# Mutating a minibinder against WalR

The starting design is a 72-residue minibinder with helices followed by three strands, and it has no confidently predicted position on its target. That target is the transcriptional regulatory protein WalR from Micromonospora, possibly a single domain of it.

Target sequence: MTLSQRPLDLPFTEFKLLVHLANRRGVPQSWQELLRTVWGTTDLLGGRDVVKSAIYRLRSRLASIPGGTNYLRTLRGVGYLMPDLPADQP

Starting design: MSDEEEIEEIAKTAKSLEDLQEKMAEFIKDFKKKASKKYGKGSLAAMAKTKDGVYVLLIINGVIRLYNVKPQ

A model of the two together, with the target as the first chain:
Amino acid sequence: MTLSQRPLDLPFTEFKLLVHLANRRGVPQSWQELLRTVWGTTDLLGGRDVVKSAIYRLRSRLASIPGGTNYLRTLRGVGYLMPDLPADQP
Amino acid sequence: MSDEEEIEEIAKTAKSLEDLQEKMAEFIKDFKKKASKKYGKGSLAAMAKTKDGVYVLLIINGVIRLYNVKPQ
């Protein structure tokens, strides 16, 4: 299977998610924090699922580039983060 | 030419919003290609089109840079 080499041209919401996580790199962000900062609300019915769906789409976009999924980690029961990337890799 | 200088050149020479967005998409594509040789595995470039410009995110060895670029 050959993956397509495309620019990482994101819908604006997914881009904002990526920027938010990058600005807080290494620090887990709860879905409530992401809803507040990316969607600008704390009072949205189904907000957890809205965030979860956006994270899923962002992860899928990252999967289209080599090593892209390493930029997004889910910590079950805690939230989401962009980990520190290894300076050295195998 | 540095990546910042290249982004600035695109912003200065773009003929329209559409041209800016297209040129920036090519920059991002080229960045991915050269970055694995130049910066190793710790690099990422992404963009998002807006109605009046483009946002660009670069991560180079953990250093984060964000640009909000608009045509002249």
């Amino acid at each position: 299977m050959t993956l397509s080499q495309r620019p990482l041209d994101l819908p604006f919401t997914e881009f904002k998610l990526l920027v938010h996580l990058a600005n807080r790199r290494g620090v887990p962000q709860s879905w409530q924090e992401l809803l507040r900062t990316v969607w600008g609300t704390t009072d949205l019915l189904g907000g957890r699922d809205v965030v979860k769906s956006a994270i899923y789409r962002l992860r899928s976009r990252l999967a289209s580039i080599p090593g892209g999924t390493n930029y997004l980690r889910t910590l079950r029961g805690v939230g989401y983060l962009m980990p520190d990337l290894p300076a050295d890799q195998p | 030419m540095s990546d910042e200088e290249e982004i600035e050149e695109i912003a200065k020479t773009a003929k329209s919003l559409e041209d800016l967005q297209e040129k920036m998409a090519e920059f991002i594509k080229d960045f991915k290609k050269k970055a694995s040789k130049k910066y190793g595995k710790g690099s990422l470039a992404a963009m998002a089109k807006t109605k009046d410009g483009v946002y660009v995110l670069l991560i180079i060895n953990g250093v984060i840079r964000l640009y909000n670029v608009k045509p002249q």

All structures and binding effects described here come from computation, and none is a laboratory measurement. Each step mutates the reference, meaning the best design so far, and is compared with it.

## Step 1: I64W

With I64W, in the binder's third strand, the design ranks worse. Neither the isoleucine nor the much larger tryptophan version has a reliable placement on WalR, so contacts cannot explain the difference. The starting design remains the reference.

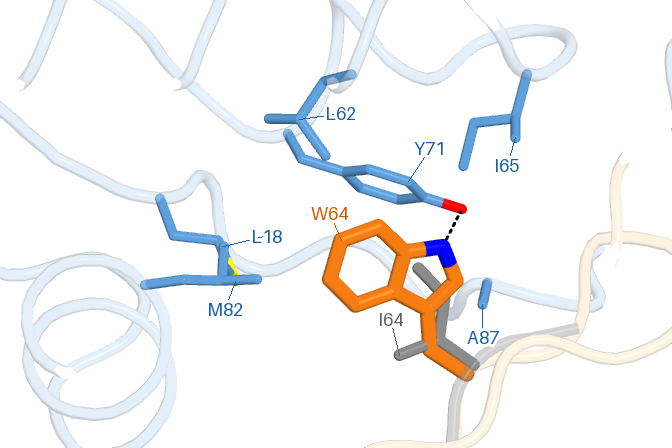
I64W near target L18, L62, I65, Y71 and M82, with the old binder laid onto the new pose, the old side chain gray, the new one orange and target residues blue. Throughout, dashed lines are the polar contacts of just the one model drawn; only those that persist from model to model count as bonds in the text.

## Step 2: S36E

S36E, in the binder's second helix, is predicted to boost binding greatly. The binder now takes up a defined position, with its first strand paired against target L8 and L10 and its sheet covering target F12 and F15.

E36 itself makes no lasting contact with WalR, so the gain appears indirect. Glutamate favors helices more than serine does and may steady this lysine-rich stretch. The mutant becomes the reference.

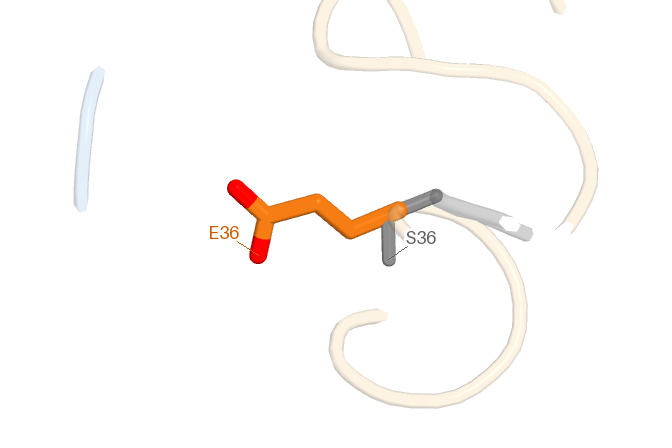
S36E, with no target residue close enough to be drawn.

## Step 3: Y55G

The Y55G mutant is predicted to bind much more weakly. In the reference, this second-strand tyrosine lies against target F12 and F15, forming an aromatic cluster. Glycine removes the ring and is also a poor strand former. Either could explain why the binder no longer has a clear placement. Y55 stays.

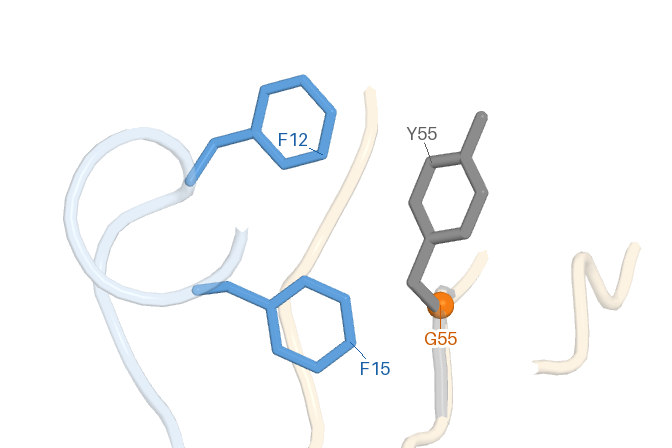
Y55G beside target F12 and F15, with the variant laid onto the earlier design's pose.

## Step 4: M47P

M47P ranks far worse. Binder M47, in the first strand, makes backbone-to-backbone hydrogen bonds with target L8 and L10 and rests against target D9. Proline has no amide hydrogen to donate and distorts a strand, so it probably breaks this pairing. The pose becomes uncertain, and the mutation is dropped.

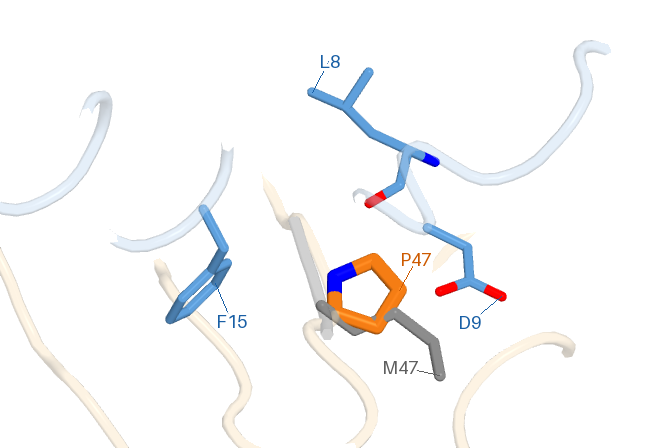
M47P beside target L8, D9 and F15, with the variant laid onto the earlier design's pose.

## Step 5: M47T, Y55R, I59V and I64G

Together, M47T, Y55R, I59V and I64G are predicted to diminish binding sharply. All four binder positions touch WalR in the reference: M47 pairs with the target strand, Y55 meets target F12 and F15, I59 sits against target Y71 and M82, and I64 covers target A22.

The set shrinks three nonpolar side chains and puts a charge in the aromatic cluster. No dependable pose remains, and the loss cannot be assigned to any one mutation. None is kept.

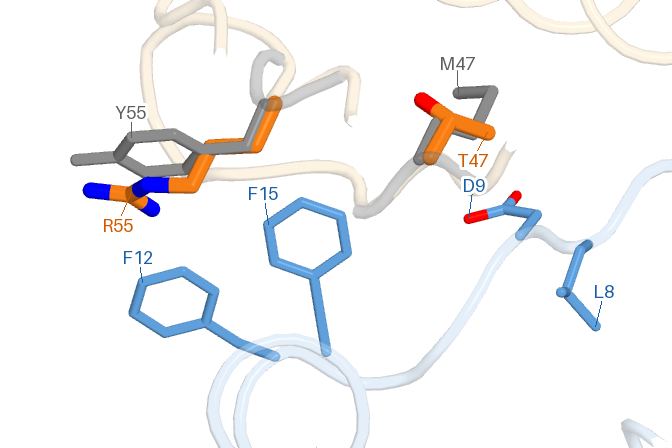
Y55R and M47T near target L8, D9, F12 and F15, with the variant laid onto the earlier design's pose.

## Step 6: I28M, S43W, A46W and N61K

The combination of I28M, S43W, A46W and N61K ranks much worse. In the reference, binder I28 leans on target P7 from the second helix, and loop residue N61 only grazes target A87 and D88. In the binder's first strand, the S43 backbone hydrogen-bonds to target Y71, while A46 fits against target L8 and F15.

The mutant cannot be placed with confidence. Two tryptophans may crowd a strand that lies so close to WalR, although neither is tested alone. The reference stands.

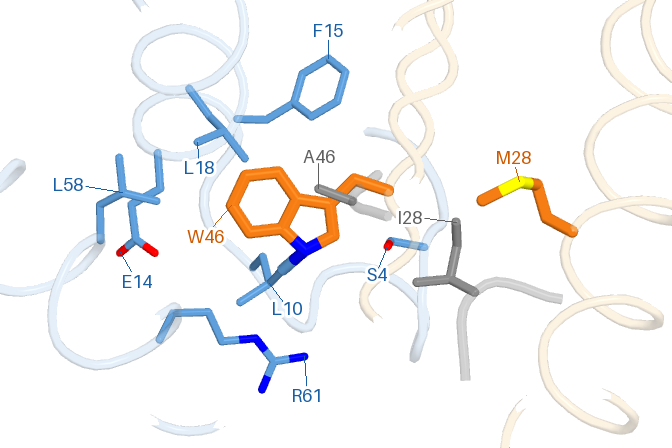
A46W and I28M, with target residues including L10, E14, F15 and L18.

## Step 7: I64F

I64F is predicted to make binding much weaker. The phenylalanine still touches target A22, as the isoleucine does, while elsewhere binder K49 loses its contact with target D9. These small differences do not account for so large a drop, though a rigid ring may fit poorly against the target helix. I64 is retained.

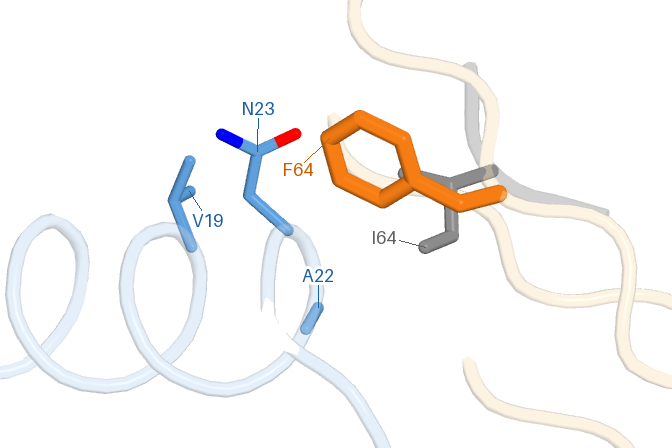
I64F beside target V19, A22 and N23.

## Step 8: I64L

With I64L, the design again ranks far worse. Leucine matches isoleucine in size and nonpolar character, yet the contact with target A22 gives way to an uncertain pose.

Shape may be what matters. Isoleucine branches at its beta carbon, which suits a strand, and leucine, phenylalanine, tryptophan and glycine all lack that branch. The reference keeps I64.

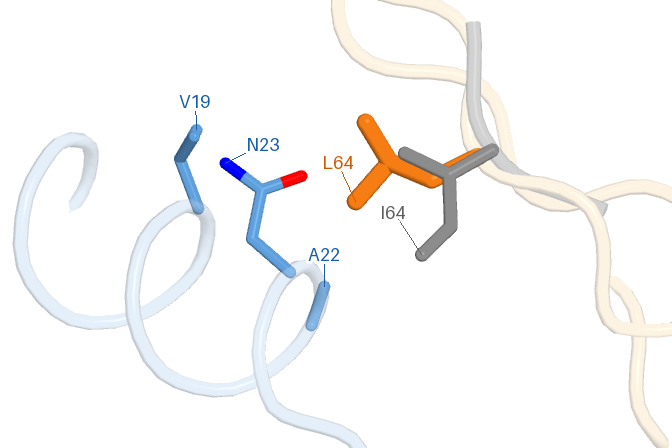
I64L beside target V19, A22 and N23, with the variant laid onto the earlier design's pose.

## Step 9: K41L

K41L leaves predicted binding about the same. In the loop before the binder's first strand, the lysine has only a marginal contact with target Y71, whereas the leucine settles against target Q89. Binder K29 meanwhile loses touch with target P7. Nonpolar contact with the polar end of the target chain seems to offer little, and the mutation is not carried forward.

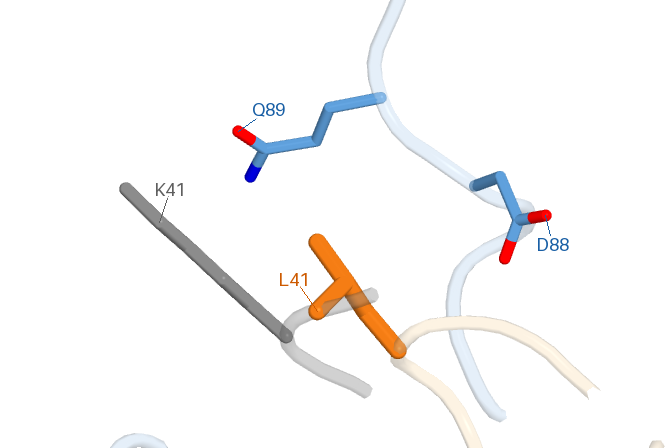
K41L near target D88 and Q89.

## Step 10: M47Y

M47Y is predicted to diminish binding greatly. Unlike proline, tyrosine could in principle keep the backbone hydrogen bonds to target L8 and L10, yet the binder loses its defined position. The side chain therefore seems to matter too, perhaps because flexible methionine lies along target D9 more easily than a ring can. M47 stays.

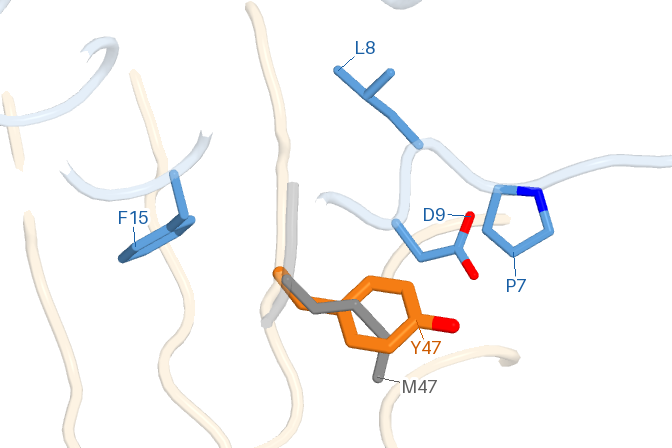
M47Y with target P7, L8, D9 and F15.

## Step 11: L66N

The L66N mutant ranks far below the reference. From the binder's third strand, L66 covers F15 and V19 on a target helix. Those side chains offer no hydrogen-bond partner for an asparagine amide, which probably explains why no reliable pose is found. The mutation is discarded.

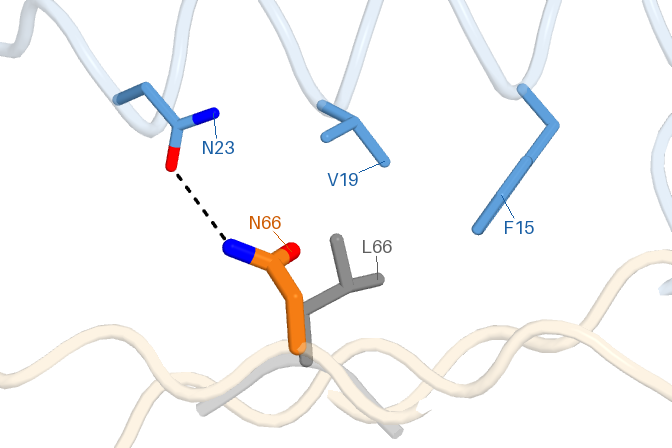
L66N with target F15, V19 and N23.

## Step 12: L57K

With L57K, the binder is predicted to bind far more weakly. Its second-strand L57 nestles among target F15, L18 and V19, in the middle of the nonpolar patch. Lysine would have to bury a charge there with no acidic partner, a likely reason the placement becomes uncertain. L57 is kept.

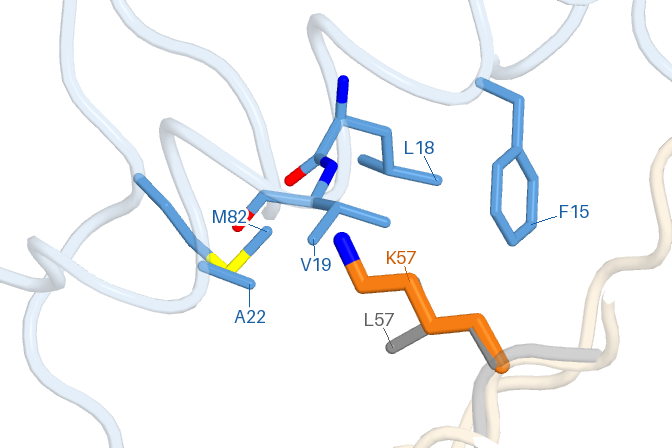
L57K near target F15, L18, V19 and A22, with the variant laid onto the earlier design's pose.

## Step 13: V56R

V56R ranks much worse. Binder V56 only brushes target F15, so lost contact hardly explains why the mutant has no settled pose. Side chains alternate sides along a strand, and with binder Y55 and L57 facing WalR, V56 probably points toward the binder's own core. An arginine there could upset the fold. The reference is unchanged.

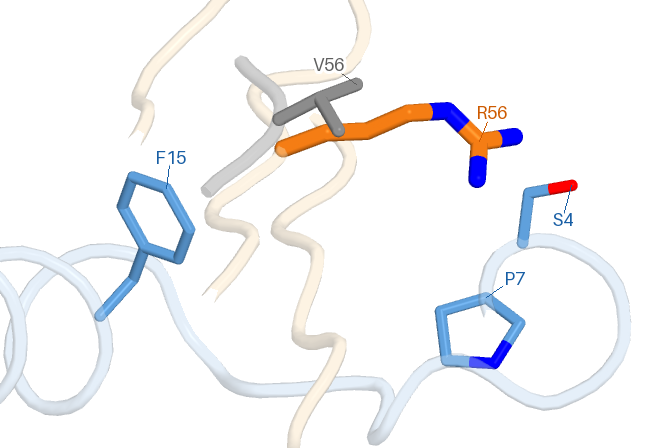
V56R with target S4, P7 and F15.

## Step 14: K32A

K32A, in the binder's second helix, is predicted to boost binding substantially. The lysine lightly touches target P66, and the alanine is in similarly faint contact with target Q5, I65 and P66. Elsewhere, binder I28 gains contact with target L8, while binder L66 loses contact with target V19.

Alanine contributes little surface itself. Removing a long, charged side chain may instead let the helix sit more comfortably against the start of the target chain. This design becomes the reference, carrying S36E and K32A.

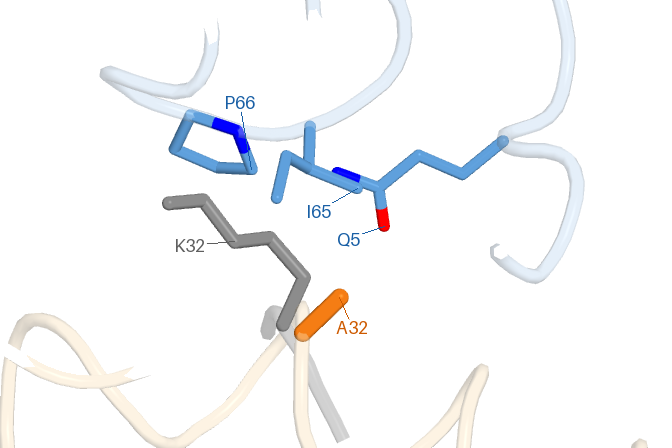
K32A near target Q5, I65 and P66.

## Step 15: A25K, I28L, K41N and G42N

With A25K, I28L, K41N and G42N, the binder is predicted to bind more tightly. In its second helix, A25 only skims target P7, whereas K25 forms a salt bridge with target D9. Binder L28 keeps the isoleucine's contact with target P7 but not the one with L8.

In the binder's loop, the backbone hydrogen bond from K41 to target Y71 is gone, and N41 instead hydrogen-bonds to target Q5 and lies against P66 and G67. Binder N42 rests on target P86, which the glycine scarcely reaches.

Unmutated positions adjust too. Binder A32 now sits against target Q5 and R6, and binder E36 hydrogen-bonds to the Q5 backbone. In exchange, binder A46 leaves target L8, and binder K49 gives up its salt bridge and packing with target D9. The new polar contacts plausibly outweigh these losses, but no single mutation can be credited. All four enter the reference.

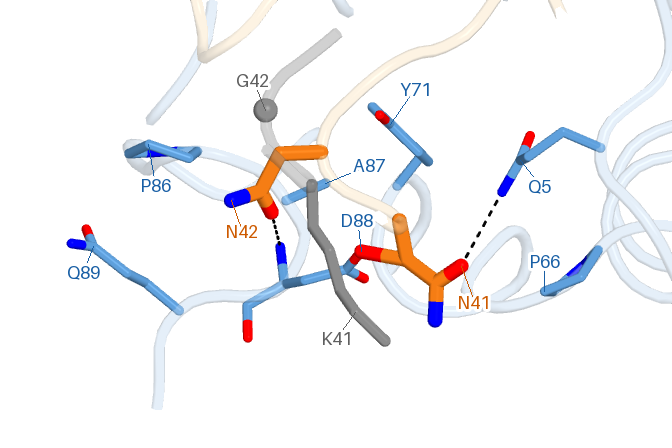
K41N and G42N, with target residues including Q5, P66, Y71 and P86.

## Step 16: K25R, E36H, G40Y and L57Y

The set K25R, E36H, G40Y and L57Y ranks far worse. Binder R25 preserves the salt bridge with target D9. Binder H36 still touches target Q5 but lacks the glutamate's hydrogen bond to its backbone. Binder Y40 finds no stable contact, where the glycine just reaches Q5, and neighboring N41 loses its hold on target Q5, P66 and G67.

In the binder's sheet, Y57 keeps target F15, trades L18 for V19 and A22, and hydrogen-bonds to target N23. Disruption around target Q5 or the extra bulk at binder position 57 could be responsible, and this step cannot separate them. The set is dropped.

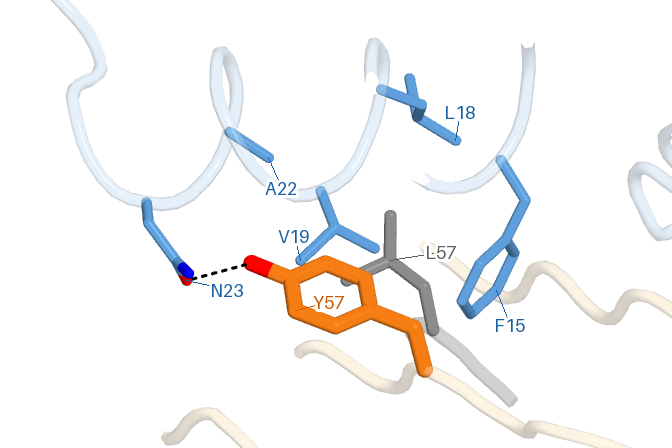
L57Y with target F15, L18, V19, A22 and N23.

## Step 17: Y55P

Y55P is predicted to weaken binding severely. The tyrosine's packing against target F12 and F15 disappears, and the proline makes no consistent contact. Binder V56 now meets both rings and binder L58 meets F15, which suggests that the strand has rearranged. Binder K25 also loses its salt bridge with target D9, and binder A32 and E36 no longer lie against target Q5.

Like glycine, proline both removes the ring and suits a strand poorly. Y55 stays.

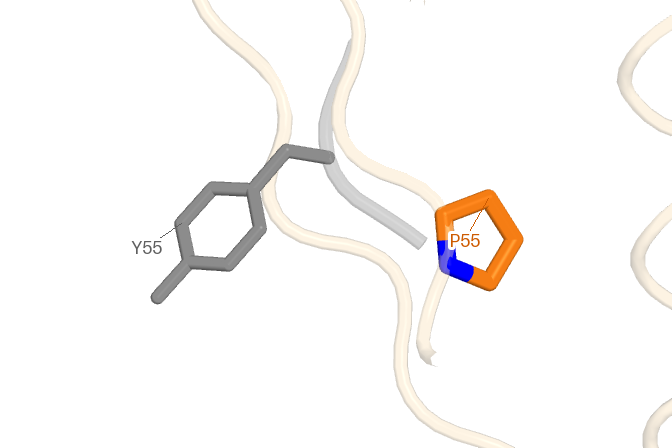
Y55P, with the old binder laid onto the new pose and no target residue close enough to be drawn.

## The final design

The best design comes from step 15 and carries A25K, I28L, K32A, S36E, K41N and G42N. It ranks far better than the start, and its interface is predicted with confidence.

Final sequence: MSDEEEIEEIAKTAKSLEDLQEKMKEFLKDFAKKAEKKYGNNSLAAMAKTKDGVYVLLIINGVIRLYNVKPQ

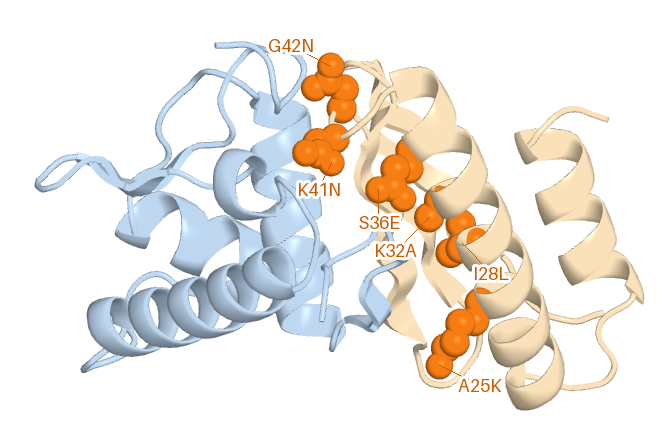
The whole final complex, with the target pale blue, the binder pale orange and side chains that differ from the start as orange spheres.

## What WalR wants from a binder

The predictions favor a binder strand that pairs with target L8 and L10, here through the backbones of A45 and M47, next to a sheet face that covers the target's nonpolar surface. On that face, binder Y55 supplies a ring for target F12 and F15, while binder L57 and L66 supply aliphatic cover for F15, L18 and V19. Beta-branched binder I64 meets target A22. Binder L44 fits among target L8, L18, L62 and Y71, binder I59 reaches Y71 and M82, and the small binder A46 and A48 lie against the phenylalanines.

The predicted gains all come from the binder's second helix and the loop after it. Single mutations support a small side chain at 32 and glutamate at 36. Lysine at 25, facing target D9, leucine at 28, and asparagines at 41 and 42, facing target Q5 and P86, are supported only as a group.

The predictions disfavor proline or glycine in the contacting strands, charged or polar replacements for binder V56, L57 and L66, and aromatic rings at binder positions 47 and 64. At position 64, even leucine is a poor substitute for isoleucine.